Side-chain changes in a minibinder against a pentapeptide repeat protein

The starting design was a 64-residue minibinder of three helices, modelled against the loops and one strand of a pentapeptide repeat-containing protein from Pseudolysobacter antarcticus. All structures and all effects on binding described here came from computation, not from experiment.

Target sequence: MGQRHLEGQGHDFRAPELGAEVPGSGTKKPRKHVIEIRDDLGEVLCKIRVADLASGLAGADMQGVFGYSAQLQGQNMSGAEMYWAHLTGADLSFAILTGADMRGAFLNDAICRHANFRSANLGRDNLGGRTSILGTDFTDAVLNGAILDGAVFDDRTIFPKGYHPKSHGLIHFNELASTEAIAKAHKRKK

Starting binder sequence: RRKERLKEMKAEFRFKLSMLEEDGSEEEKKEYVKKELELSEDRDYTSKAIKIMIEFLKEVAEDL

The binder's first helix ran from target D39 and Y68 across F106 to L127, while its second lay against target W84 and H86. The following loop paired its backbone with the target strand at L45 and K47, and the third helix covered target F66. Each trial mutated the best design so far, called the current lead, and was judged against it.

The first trial combined E to M at position 8, in the first helix, with A to V at position 49, in the third. Neither original residue kept steady contact with the target. The pair was predicted to be helpful and became the current lead. M8 rested on target Y68 and T88, while binder R5 lost its contact with Y68 and V49 formed no lasting contact. Methionine plausibly offered the aromatic ring a better nonpolar partner than glutamate, although a contribution from valine could not be excluded.

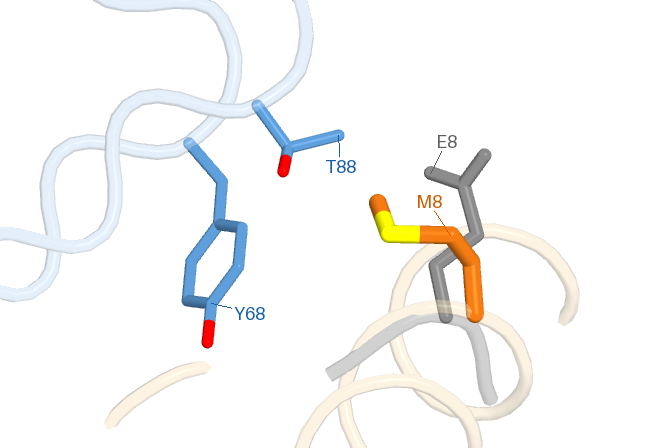
E to M at binder position 8 beside target Y68 and T88, with the old side chain in gray, the new one in orange and target residues in blue. Here and below, any dashes link polar atoms that lie close in one sampled model; the text goes by what most predictions agree on, which may be fewer bonds.

The second trial made K to L at position 35 and R to L at position 43. K35, in the second helix, had leaned on target W84. R43, in the loop, had formed a salt bridge with target D61, hydrogen-bonded to the backbone of D61 and Q63, and touched M62. These mutations were predicted to be very harmful and were discarded. The variant could not be placed reliably on the target, so its contacts were unknown. Losing polar interactions and two positive charges may have mattered, but neither mutation could be blamed alone.

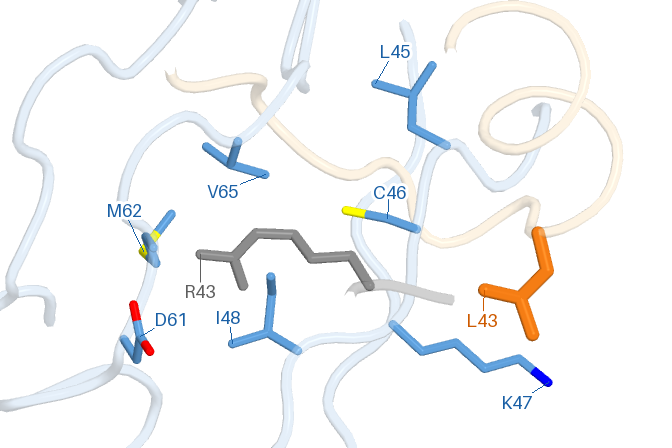
R to L at position 43, with the variant superimposed on the earlier pose near target D61, M62 and V65.

The third trial paired S to R at position 18 with Y to T at position 32. S18, in the first helix, had no consistent partner, whereas Y32, in the second, lay against target W84. The combination was predicted to be severely harmful, and the current lead stood. No dependable binding arrangement emerged. Threonine is short and poorly suited to helices, so it may have left W84 uncovered, though the new arginine could also have interfered.

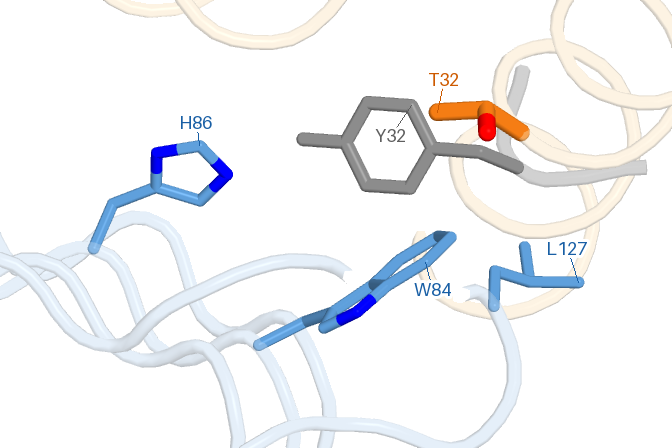
Y to T at position 32, shown with target W84, H86 and L127.

In the fourth trial, R to L at position 5 replaced a first-helix residue that formed salt bridges with target D39 and D40. Predicted to be helpful, the mutation was carried forward. L5 gave up those bridges and settled against target Y68, alongside binder M8 and M9. Salt bridges exposed to water often contribute little, so enclosing the tyrosine with nonpolar side chains was probably the better use of this position.

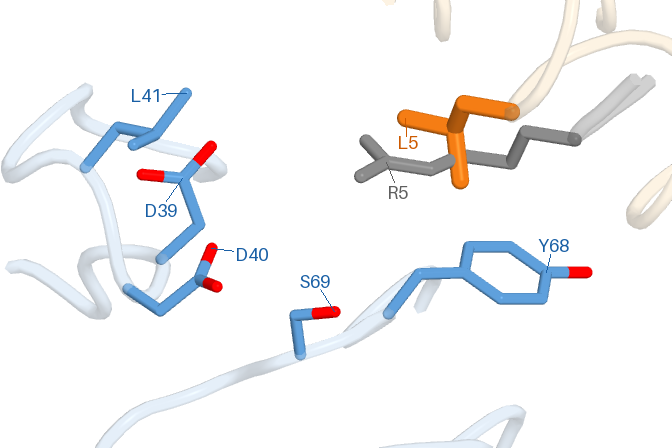
R to L at position 5, shown with target D39, D40, L41 and Y68.

The fifth trial introduced K to T at position 30, a second-helix site without a steady target partner. It was predicted to be harmless but brought no gain and was not kept. T30 likewise stayed out of the interface, yet the binder shifted. L5 and M9 reached target F66, M8 left Y68, and E12 gained a hydrogen bond to H86 while losing one to N108 and its packing against T88. These exchanges may have roughly cancelled.

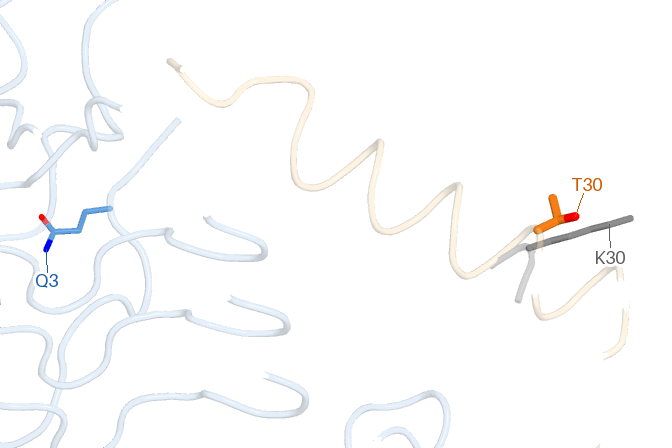
K to T at position 30, shown with target Q3.

The sixth trial made L to I at position 20, where the first helix met target L127. This mutation was predicted to be helpful and entered the current lead. I20 touched the same target leucine, so the contacts did not explain the gain. Branching closer to the backbone may simply have fitted that nonpolar surface more snugly.

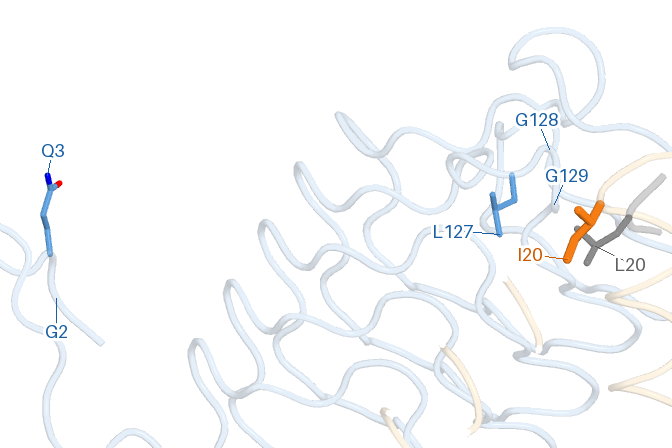
L to I at position 20, shown with target L127, G128 and G129.

The seventh trial tested R to F at position 43. Besides its bonds to target D61 and Q63, the loop arginine lay against M62 and V65. The replacement was predicted to be harmless, with no advantage, so arginine stayed. F43 nestled among target I48, M62 and V65, and binder L39 gained contact with G64. Added nonpolar packing apparently compensated for the lost polar bonds. The arginine was therefore dispensable, suggesting that the second trial had suffered from leucine in particular, from the mutation at position 35, or from both.

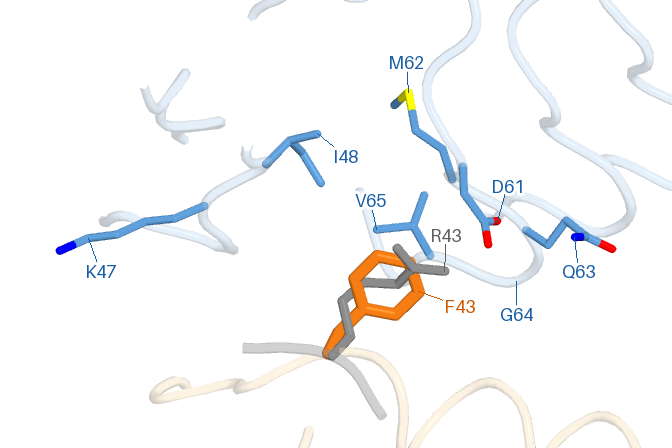
R to F at position 43, shown with target I48, D61, M62 and V65.

In the eighth trial, M to V at position 53 altered a third-helix residue that only grazed target F66. The mutation was predicted to be very harmful and was dropped. V53 had no stable target contact, and binder E12 switched a hydrogen bond from target N108 to Y68. Such small differences hardly accounted for the loss. A short, branched valine may instead have weakened the helix or its packing within the binder.

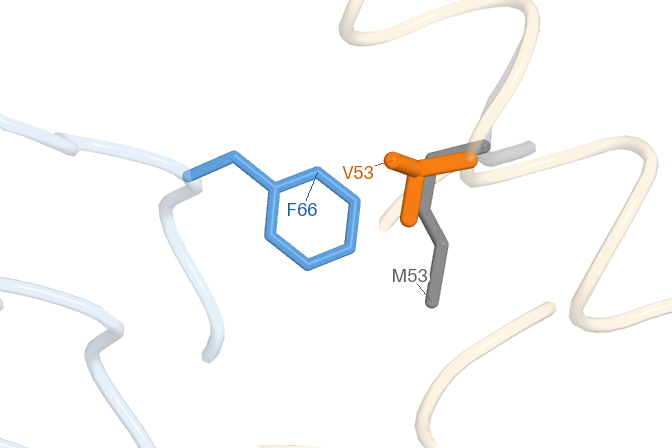
M to V at position 53, shown with target F66.

The ninth trial made F to Y at position 15, in the first helix, where phenylalanine sat among target F106, F173, L176 and I182. Tyrosine was predicted to be harmful, leaving the current lead unchanged. Y15 retained only F106 and F173 as partners, and binder E12 again exchanged target N108 for Y68. The added hydroxyl probably suited this hydrophobic pocket poorly in both size and polarity.

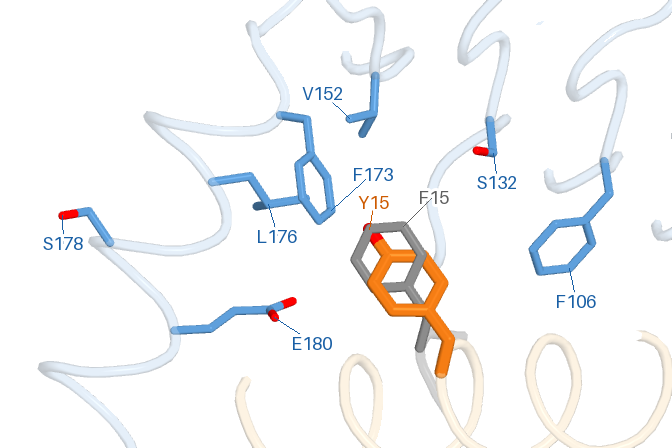
F to Y at position 15, shown with target F106, F173 and L176.

The tenth trial joined Y to M at position 45 with I to V at position 50. Y45, in the loop, had contacted target C46 and F66 and hydrogen-bonded to the F66 backbone, while I50, in the third helix, had spanned target L45 and F66. Together they were predicted to be strongly harmful, and neither was retained. Each new side chain reached only F66, and fresh contacts from binder M9, E12 and L39 did not make up the difference. The smaller residues likely loosened the hold on the target strand, though their shares could not be separated.

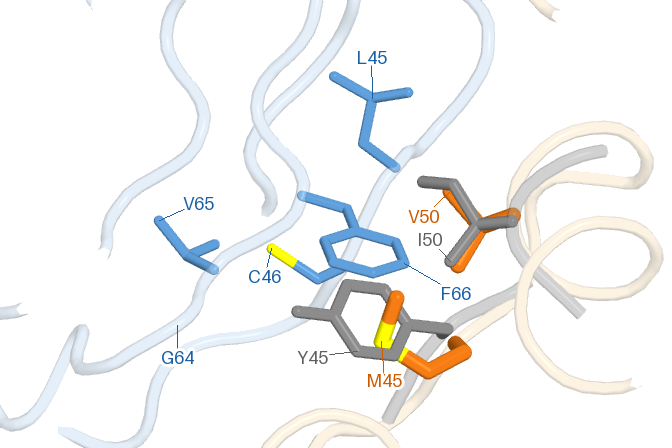
Y to M at position 45 and I to V at position 50, shown with target L45, C46 and F66.

The eleventh trial combined L to F at position 5, which touched target Y68, with F to Y at position 15, which occupied the pocket around target F106 and F173. The pair, predicted to be very harmful, was set aside. F5 still met Y68, but Y15 merely brushed target V152, F173 and L176. Since tyrosine alone had cost less, the bulkier residue at position 5 seemed to add to the damage, perhaps by changing how the first helix sat.

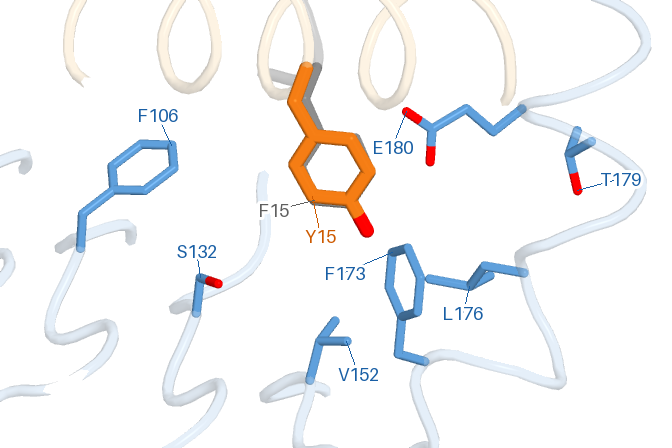
F to Y at position 15, shown with target F106, V152, F173 and L176.

The twelfth trial made I to L at position 20 and Y to L at position 32, whose partners had been target L127 and W84, respectively. This was predicted to be harmful and was not adopted. L32 reached both target residues, but L20 only skimmed L127. Binder K16 lost its salt bridge to target D125, and E12 traded contacts at T88 and N108 for Y68. Undoing the sixth trial probably explained part of the loss, and leucine may also have been a poorer partner for tryptophan than an aromatic ring.

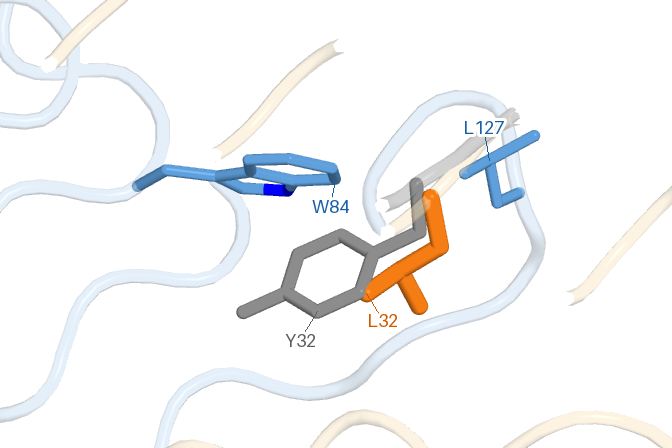
Y to L at position 32 near target W84 and L127, with the earlier binder superimposed on the new pose.

The thirteenth trial coupled I to L at position 20 with E to Q at position 36. I20 had rested on target L127, and E36, in the second helix, had hydrogen-bonded to target H86. The combination was predicted to be helpful, and both mutations passed into the current lead. L20 still touched L127. Q36 kept the H86 bond, added one to the backbone of target G64 and contacted F66, while binder K16 lost a bond to the target G104 backbone. Because leucine had earlier been inferior to isoleucine, glutamine was the likely source of the gain. Unlike glutamate, its amide can donate a hydrogen bond to a backbone carbonyl.

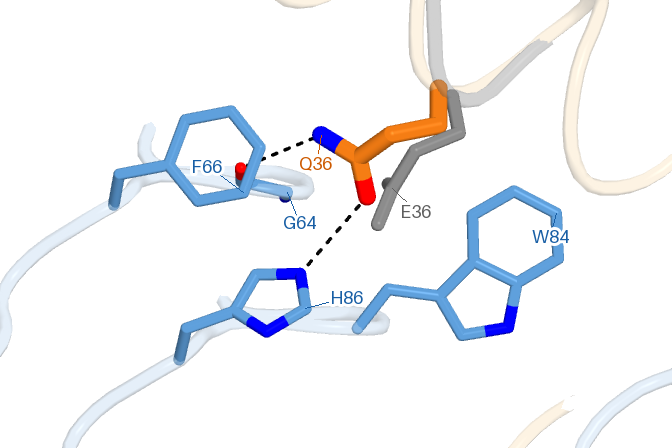
E to Q at position 36, shown with target G64, F66 and H86.

The fourteenth trial introduced K to R at position 16 and M to Y at position 53. K16, in the first helix, had lain on target F106 and paired with D125, whereas M53 had no steady partner. The result was predicted to be harmless but no better, and was not carried forward. R16 kept F106 and exchanged the salt bridge for a bond to the target G104 backbone, while Y53 reached target F66. Opposing effects may have cancelled, but the outcome was consistent with position 53 accepting a large side chain more readily than valine.

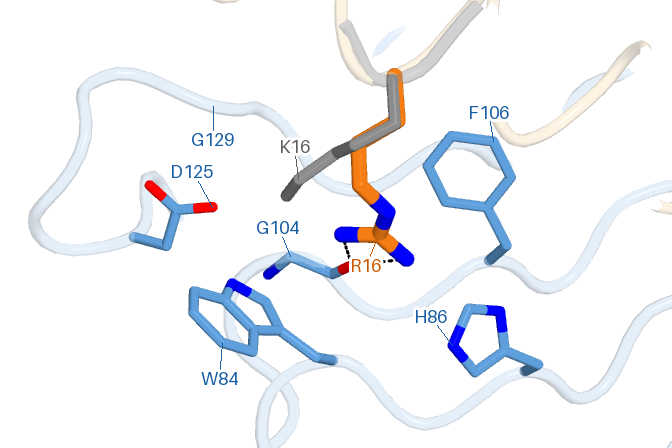
K to R at position 16, shown with target G104, F106 and D125.

The fifteenth trial tested F to W at position 15, then in contact with target F106, F173 and L176. Tryptophan was predicted to be harmful, so phenylalanine remained. W15 lost L176 but added target S132, L134, V152 and I182. Binder M8 and E12 reached target H186, and Q36 lost its bond to H86. The larger ring may have won its wider contacts by disturbing the fit elsewhere.

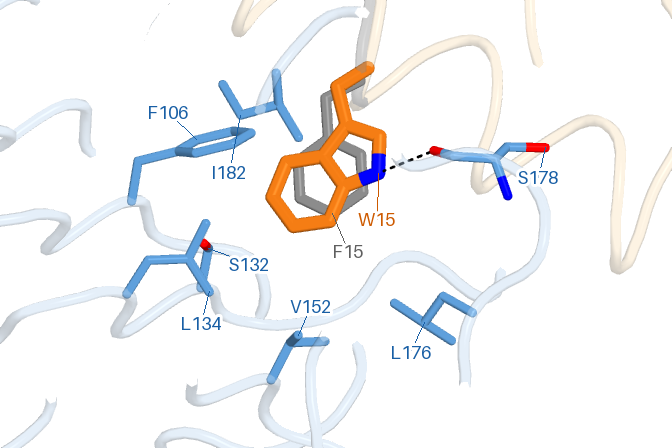
F to W at position 15 near target F106, S132, L134 and V152, with the earlier binder superimposed on the new pose.

The best design overall came from the thirteenth trial. It carried R to L at position 5, E to M at position 8, E to Q at position 36 and A to V at position 49, with position 20 back at leucine. It was predicted to bind far better than the starting design, through a confidently modelled interface.

Final binder sequence: RRKELLKMMKAEFRFKLSMLEEDGSEEEKKEYVKKQLELSEDRDYTSKVIKIMIEFLKEVAEDL

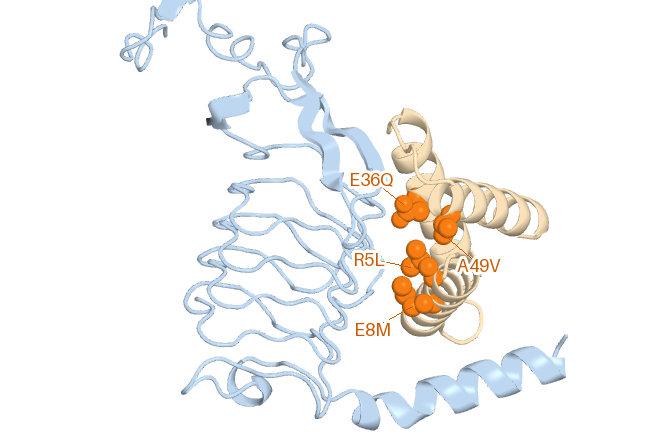
The whole final complex, with the target in pale blue, the binder in pale orange and the side chains that differ from the start as orange spheres.

Taken together, the predictions favored leucine and methionine at binder positions 5 and 8 around target Y68, phenylalanine at 15 against target F106 and F173, and glutamine at 36 between target G64 and H86. Isoleucine at 20 suited target L127, although it was never combined with Q36. Position 43 accepted either arginine's polar bonds or phenylalanine's packing. Less directly, paired mutations supported keeping Y32 and K35 on target W84, and Y45 and I50 by the target strand and F66. The predictions argued against a larger or more polar ring at 15, valine at 53 and probably phenylalanine at 5.